# Side-chain changes in a minibinder against a bacterial anti-sigma factor antagonist

The starting design was a 70-residue minibinder that laid two helices across a largely helical surface of its target, a bacterial anti-sigma factor antagonist.

Target sequence: MTKANLVIQSIREVTVVNFEDSSILDTLQIQTIGDALYDLVDNRNCRKLILDFSKVRFLSSSALGMLITLRKKAAAIKGELTICSMRDDLRKVFTISRLDKLFNFYKNEEEALNAFGVIGI

Starting design: SNETPEERALRLERQRRKQPINPRLDELFGRWAEWVRNGGRGSKAAYRQLLEDIFASVDELIEVIDEELQ

The predicted pose of the binder on its target:
Amino acid sequence: MTKANLVIQSIREVTVVNFEDSSILDTLQIQTIGDALYDLVDNRNCRKLILDFSKVRFLSSSALGMLITLRKKAAAIKGELTICSMRDDLRKVFTISRLDKLFNFYKNEEEALNAFGVIGI
Amino acid sequence: SNETPEERALRLERQRRKQPINPRLDELFGRWAEWVRNGGRGSKAAYRQLLEDIFASVDELIEVIDEELQ
């Protein structure tokens, strides 16, 4: 099975996911990433997730669909999905599509961790 | 894993259905990017229609996702 190009770390009860690809455009790539992230919620009961987009320059609509699905899965187990370090041009895609109202955005991992109550790391 | 090949195939097919491909939305984002690249030159009515088309396509994407998660 092909592994997603992700770095996944746990800090207390928070799962921090770093995308290592600069482009998340390919359907198979997105399915592979989605499988890994859905597993965190569906099978590992990870309820507090931070998705770090610091290396990501391009997203397709399929990647947006994957994020919406992940958000809904997290919400179903009373969890929360947050996004950090997203480039301004990618943020605009969320704004013009009104998807920005579905997600909480933070400048960086530190601020996202602070929002979950993880301080002094 | 105790997952059989048949169980894996079903899981992957369900995941494929929950990862909808929306080529219209990709096309609409491309048109939006072109509008921005051209300095926003053009009819304000055309731009408003582009945004409304984006909203409708996103609503369709969300509806498909909701149906697949039921």
């Amino acid at each position: 099975m092909t592994k997603a190009n992700l770095v996944i770390q746990s800090i207390r009860e928070v799962t921090v996911v770093n995308f290592e690809d600069s482009s998340i455009l390919d359907t198979l790539q997105i399915q592979t990433i989605g499988d890994a992230l859905y597993d965190l919620v569906d099978n590992r009961n990870c309820r507090k997730l931070i998705l770090d987009f610091s290396k990501v320059r391009f997203l397709s609509s399929s990647a947006l669909g994957m994020l919406i699905t992940l958000r809904k899965k997290a919400a179903a187990i009373k969890g929360e999905l947050t996004i950090c370090s997203m480039r301004d041009d990618l943020r605009k895609v969320f704004t013009i599509s009104r998807l920005d109202k579905l997600f909480n955005f933070y400048k960086n991992e530190e601020e996202a961790l602070n929002a979950f109550g993880v301080i002094g790391i | 894993s105790n997952e059989t090949p048949e169980e894996r195939a079903l899981r992957l097919e369900r995941q494929r259905r929950k990862q909808p491909i929306n080529p219209r939305l990709d096309e609409l984002f491309g048109r939006w990017a072109e509008w921005v690249r051209n300095g926003g030159r053009g009819s304000k009515a055309a731009y408003r229609q582009l945004l409304e088309d984006i909203f409708a396509s996103v609503d369709e994407l969300i509806e498909v996702i909701d149906e697949e998660l039921q």

On the binder's first helix, Asn22, Leu25 and Asp26 gathered around target Ser61, while Phe29 lay against target Leu64, Val93, Ile96 and Ser97. The second helix ran from Ile54 and Phe55, beside target Ser97, to Asp66, which formed a salt bridge with target Lys72.

All structures and effects on binding described here were computed by a predictive model, not measured in a laboratory. Each trial altered the best design so far, the incumbent, and was compared with it.

## Trial 1: F55R

The predicted effect of F55R on binding was favorable. Binder Phe55 had rested against target Ser97 and Arg98. Arginine kept those contacts and added a hydrogen bond to the backbone of target Ile96, which a phenyl ring cannot supply. That bond plausibly outweighed the nearby like charge of Arg98. The change was carried forward.

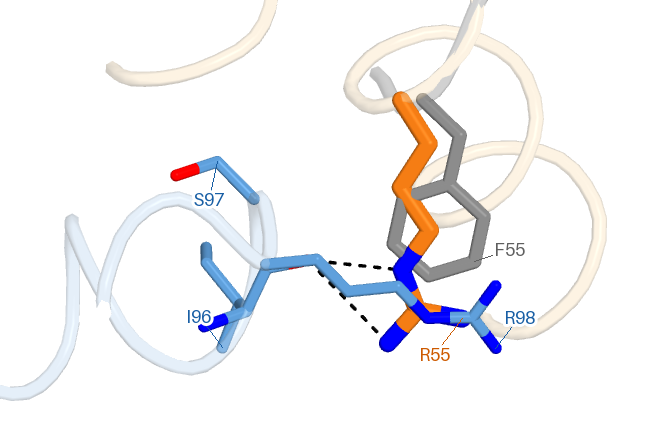
F55R beside target Ile96, Ser97 and Arg98, with the old side chain gray, the new one orange and target residues blue. Dashes in these pictures mark polar contacts in a single prediction; the text goes by what most predictions agree on, which may be fewer bonds.

## Trial 2: D26M

Modelling D26M suggested far poorer binding. Binder Asp26 had hydrogen-bonded to both the side chain and the backbone of target Ser61, whereas the methionine variant could not be placed reliably on the target. The carboxylate probably served as an anchor that a nonpolar chain could not replace. Asp26 was retained.

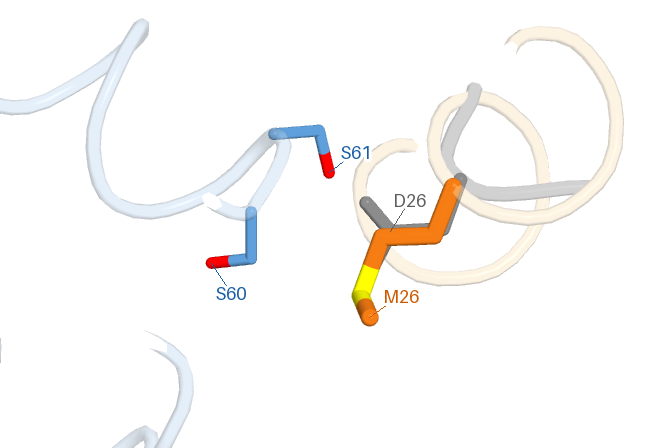
D26M near target Ser60 and Ser61, with the variant laid onto the earlier design's pose.

## Trial 3: N22Y and W32H

Together, N22Y and W32H were predicted to leave the binder holding the target more tightly. Binder Tyr22 gave up asparagine's hydrogen bond to target Ser62 but spread across target Ser61, Ser62 and Gly65, small residues that leave room for a ring. Binder His32 kept tryptophan's contact with target Ile96 and lost that with Lys92. This trial alone could not apportion the gain, and both changes entered the incumbent.

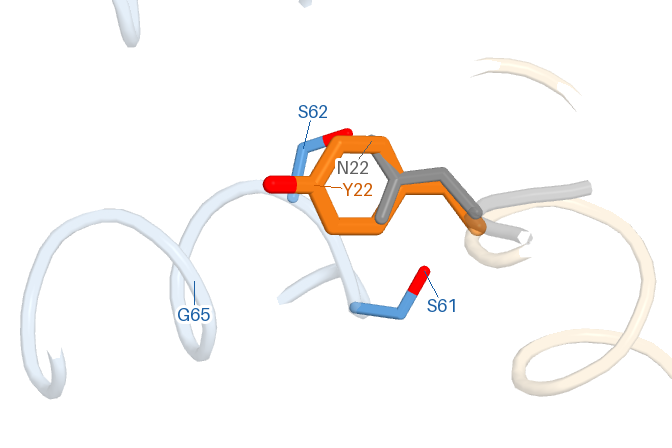
N22Y beside target Ser61, Ser62 and Gly65.

## Trial 4: V58A

The prediction classed V58A as roughly neutral for affinity. Alanine on the second helix still reached target Leu99, and neighbors gained contacts, including binder Ile62 with the same leucine, perhaps offsetting the lost bulk. The incumbent kept valine.

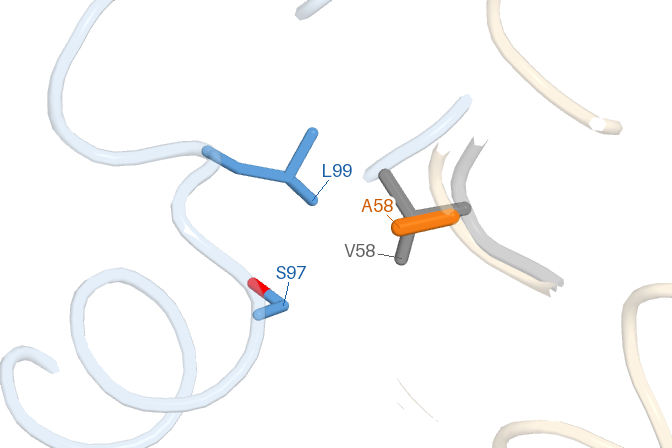
V58A beside target Ser97 and Leu99.

## Trial 5: Q15E

Q15E in the binder left computed binding much as it was. Neither glutamine nor glutamate at this first-helix position touched the target consistently, so the new charge had no evident partner there. The change was not adopted.

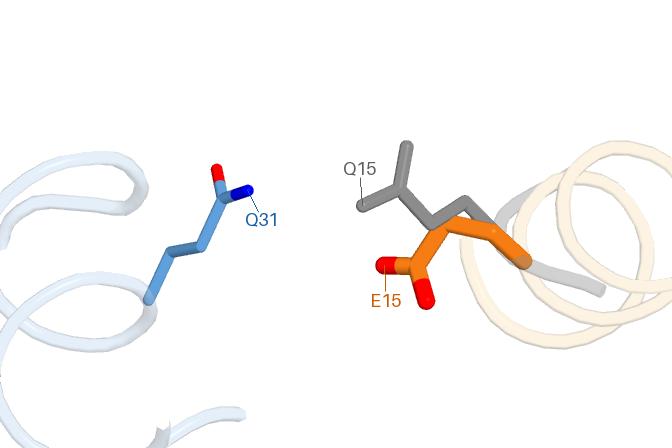
Q15E shown with target Gln31.

## Trial 6: R11V

Predicted binding after R11V appeared unchanged. Binder Arg11, also on the first helix, had no lasting contact with the target, and valine made none, which probably explains why removing the charge mattered little. The incumbent stood.

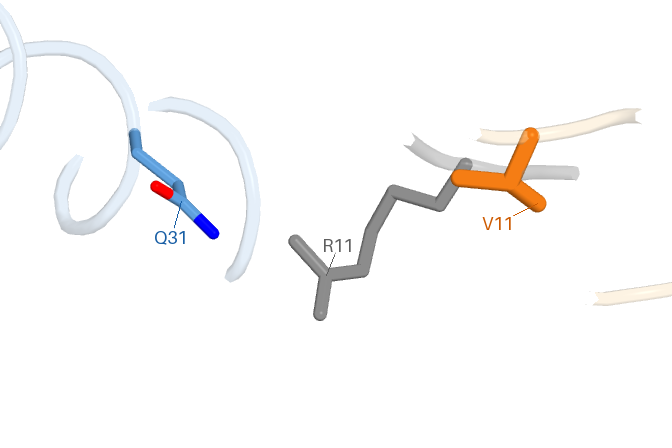
R11V shown with target Gln31.

## Trial 7: I54F

The modelled effect of I54F was detrimental. Binder Ile54 had touched target Ser97, and phenylalanine reached Ile96 as well, but binder Phe29 lost contact with target Leu64 and Ser97. The larger ring may have crowded a patch shared by the two binder helices. Isoleucine stayed.

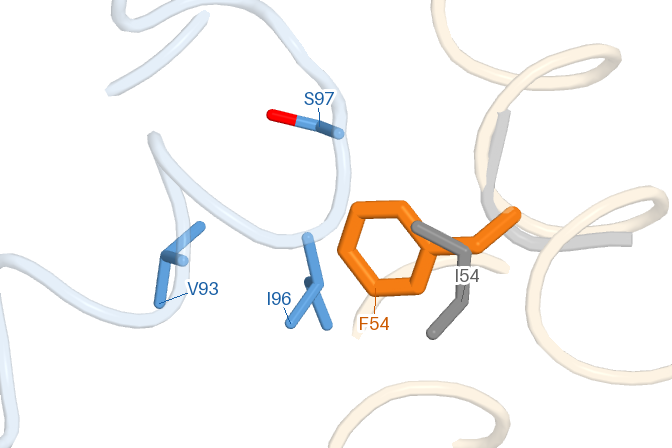
I54F beside target Val93, Ile96 and Ser97.

## Trial 8: R14H

Modelling R14H suggested better binding. Neither arginine nor histidine at this first-helix position engaged the target steadily, so the contacts did not explain the gain. The variant became the incumbent.

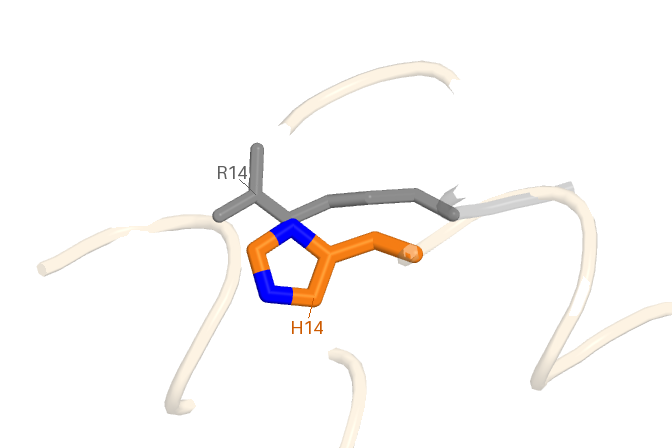
R14H, with no target residue close enough to be drawn.

## Trial 9: F29V

F29V was predicted to leave the binder attached about as tightly. Binder Phe29 had spanned target Leu64, Val93, Ile96 and Ser97, while valine reached only Val93. A new contact between binder Ile54 and target Ile96 may have compensated in part, but the ring seemed less important than its reach implied. The change was not kept.

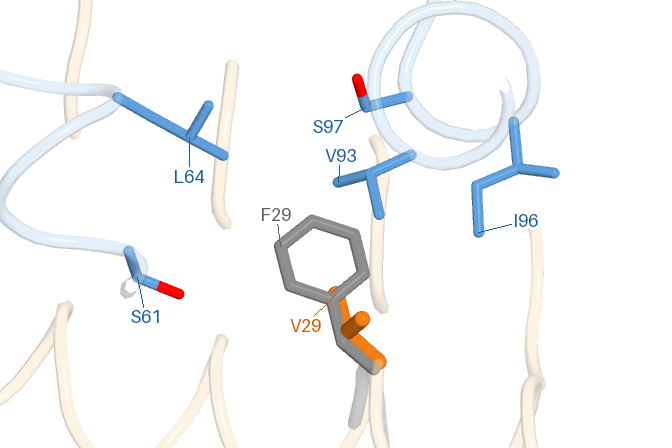
F29V among target Ser61, Leu64, Val93, Ile96 and Ser97.

## Trial 10: L25F and V58A

The prediction classed L25F with V58A as affinity-reducing. Binder Phe25 and Ala58 still touched target Ser61 and Leu99, respectively, but binder Asp26 lost hydrogen bonds to Ser61, including that to the serine's backbone. Because V58A had earlier been neutral alone, the bulkier Phe25 was the likelier cause, although a joint effect remained possible. Neither was adopted.

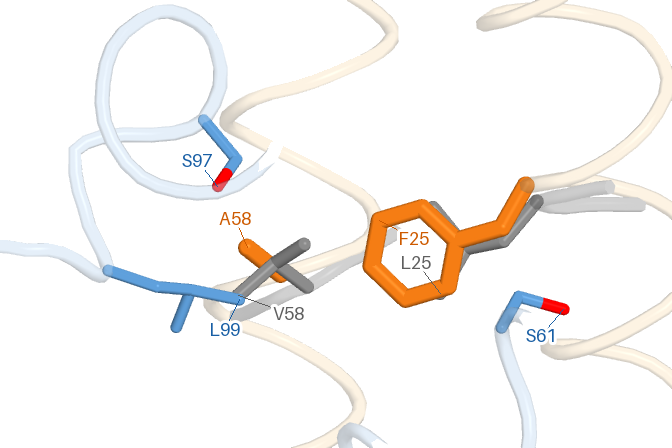
L25F and V58A with target Ser61, Ser97 and Leu99.

## Trial 11: V58I and I65R

V58I and I65R in the binder greatly weakened predicted binding. Binder Ile58 added target Ser97 to its contact with Leu99. Binder Ile65 had lain against target Gly65, Ile68 and Thr69; arginine hydrogen-bonded to target Tyr38, Thr69 and the Gly65 backbone but left Ile68. The new bonds may not have repaid the lost nonpolar packing, though neither change was tested alone. Both were discarded.

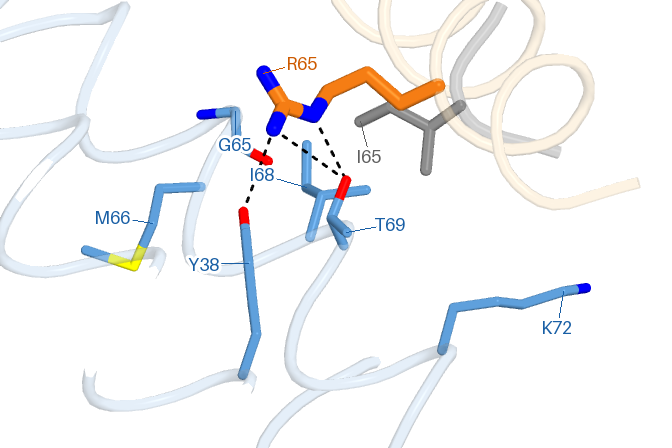
I65R among target Tyr38, Gly65, Met66, Ile68, Thr69 and Lys72.

## Trial 12: H14Y and H32Y

Computed binding after H14Y and H32Y seemed unchanged. Binder position 14 still had no steady target partner, and binder Tyr32 held target Ile96 without the Lys92 contact that histidine made in this incumbent. Both sites apparently tolerated another ring, and the histidines remained.

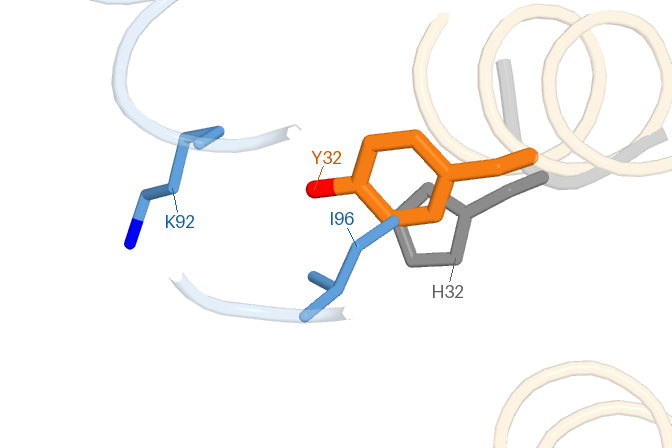
H32Y beside target Lys92 and Ile96.

## Trial 13: Y22N

The predicted effect of Y22N was unfavorable. Restoring the binder's asparagine recovered hydrogen bonds to target Ser61 and Ser62 but gave up packing against Ser61 and Gly65. This reversal isolated position 22 and suggested that covering these small residues was worth more than the polar contacts. Tyrosine was retained.

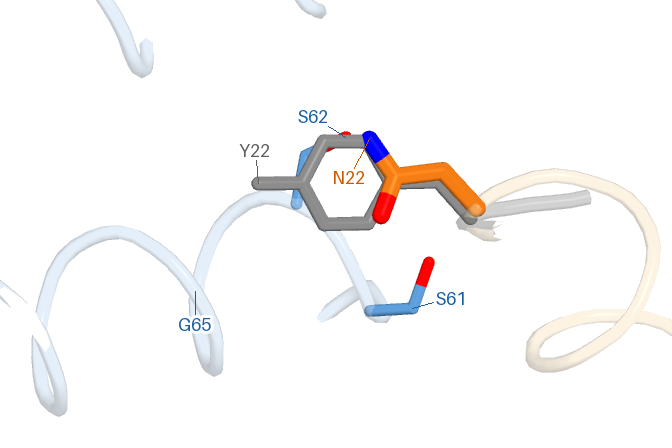
Y22N beside target Ser61, Ser62 and Gly65.

## Trial 14: L61K

Modelling L61K pointed to much poorer binding. Binder Leu61 only grazed target Gly65 and Ile68, and lysine grazed Gly65 alone, a difference too small to explain the result. One possibility was the cost of placing a charge in largely nonpolar surroundings. Leucine stayed.

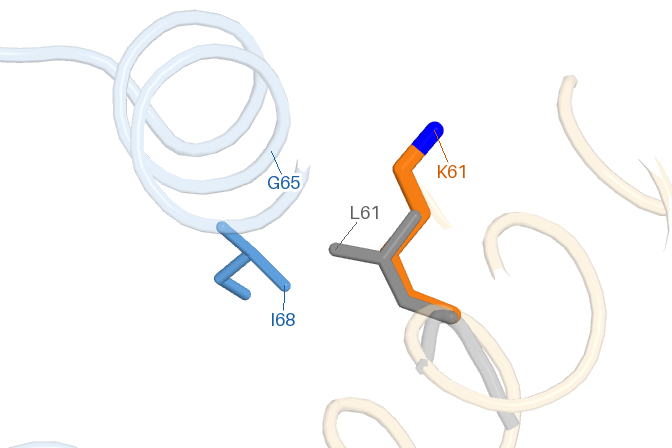
L61K near target Gly65 and Ile68.

## Trial 15: R55H

With R55H, the binder was expected to hold the target about as tightly. Histidine preserved the hydrogen bond to the target's Ile96 backbone and the contacts with Ser97 and Arg98, without the close pairing of like charges. Hydrogen bonding, rather than charge, thus seemed to distinguish both residues from phenylalanine. The incumbent kept arginine.

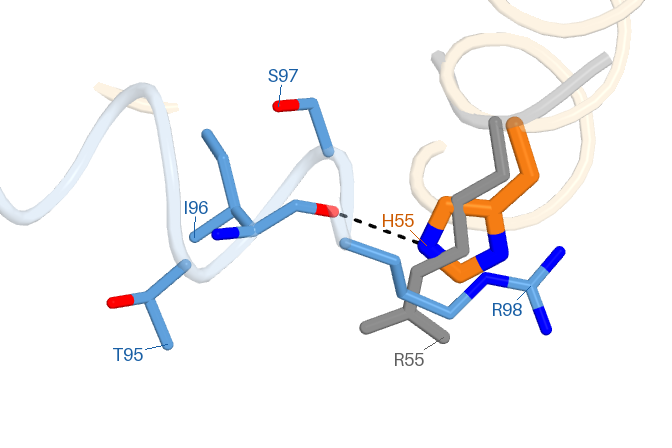
R55H beside target Thr95, Ile96, Ser97 and Arg98.

## Trial 16: L51I and L61H

L51I with L61H was classed as lowering predicted affinity. Binder Ile51 met target Ile96 as leucine had, while binder His61 brushed target Ser61 and Gly65 instead of Gly65 and Ile68. A cost for polarity at binder position 61 would agree with the lysine result, but L51I could not be excluded. Neither was carried forward.

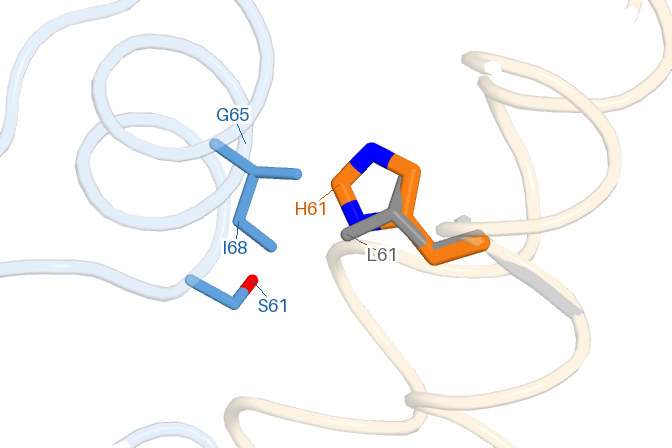
L61H near target Ser61, Gly65 and Ile68.

## Trial 17: L25I

L25I in the binder left modelled binding essentially as it was. Isoleucine lay against target Ser61 as leucine had, and binder Asp26 kept its bond to that serine's backbone. Similar size and chemistry probably made the exchange harmless. The incumbent was unaltered.

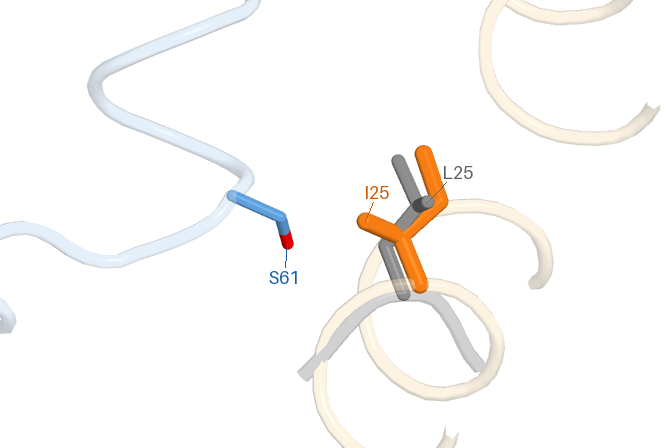
L25I beside target Ser61.

## Trial 18: Y22N and R55F

Predicted binding after Y22N and R55F was sharply reduced. Binder Asn22 scarcely reached target Ser61, where tyrosine had covered Ser61, Ser62 and Gly65. Binder Phe55 kept target Arg98 but lost Ser97 and the bond to the Ile96 backbone. The decline exceeded that for Y22N alone, consistent with both positions contributing, and the pair was rejected.

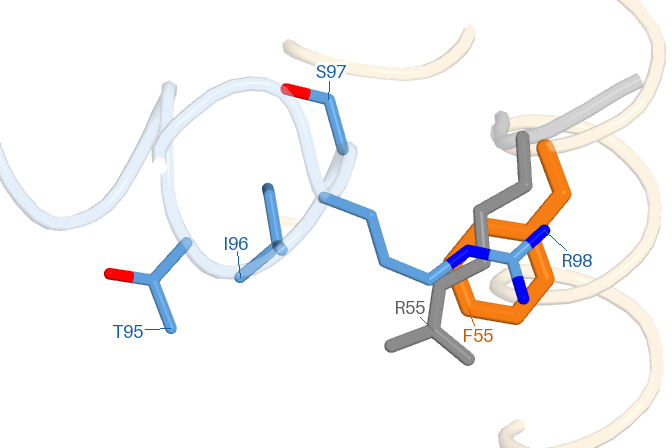
R55F beside target Thr95, Ile96, Ser97 and Arg98.

## Trial 19: V58I and L61Y

The computed effect of V58I with L61Y was detrimental. Binder Ile58 again added target Ser97, and binder Tyr61 pressed more fully than leucine against target Gly65 and Ile68. Meanwhile, binder Tyr22 lost target Gly65, and binder Phe29 lost target Ser97. The added bulk may have displaced them, although neutral variants had shown these losses too. Neither change could be singled out, and neither was kept.

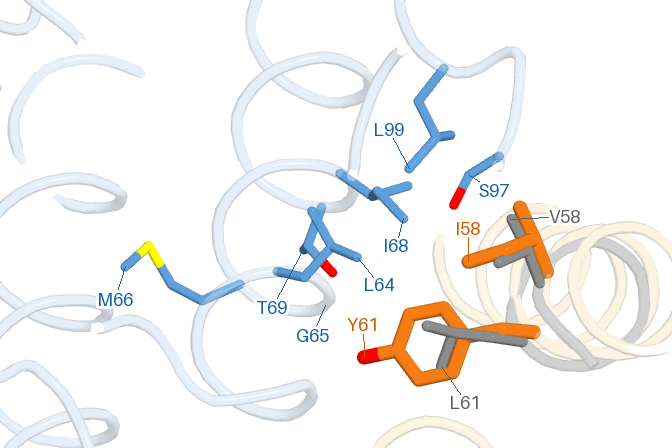
V58I and L61Y with target residues including Gly65, Ile68, Ser97 and Leu99.

## The design carrying R14H, N22Y, W32H and F55R

The best design was the incumbent established in trial 8. It was predicted to bind far better than the starting design, and its interface was modelled with confidence.

Final design: SNETPEERALRLEHQRRKQPIYPRLDELFGRHAEWVRNGGRGSKAAYRQLLEDIRASVDELIEVIDEELQ

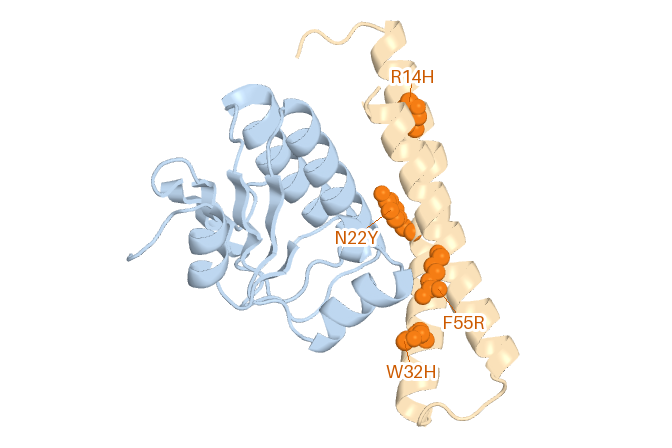
The final complex, with the target pale blue, the binder pale orange and side chains that differ from the start as orange spheres.

## What the predictions favored

On the binder's first helix, the predictions favored aspartate at position 26, hydrogen-bonded to target Ser61, and tyrosine at 22, covering target Ser61, Ser62 and Gly65. On the second, they favored arginine or histidine at 55, able to bond to the target's Ile96 backbone. Aliphatic residues at binder positions 54, 58, 61 and 65 were never bettered along the surface formed by target Gly65, Ile68, Ser97 and Leu99. Binder Ile62, Asp66 and Leu69 completed that face but were not varied.

Binder positions 11, 15 and 32 tolerated the replacements tried, as did 29 with valine, 58 with alanine and 25 with isoleucine. Histidine was preferred to arginine at 14 for no visible reason.

The predictions argued most strongly against giving up the binder's Asp26 anchor, placing lysine at 61, or reverting 22 and 55 together. They also disfavored phenylalanine at 54 and, on evidence from paired changes only, rings at 25 or 61, isoleucine at 58 and arginine at 65. Added contacts often accompanied poorer predicted binding, so the favored binder kept its polar anchors and did not crowd the packing around them.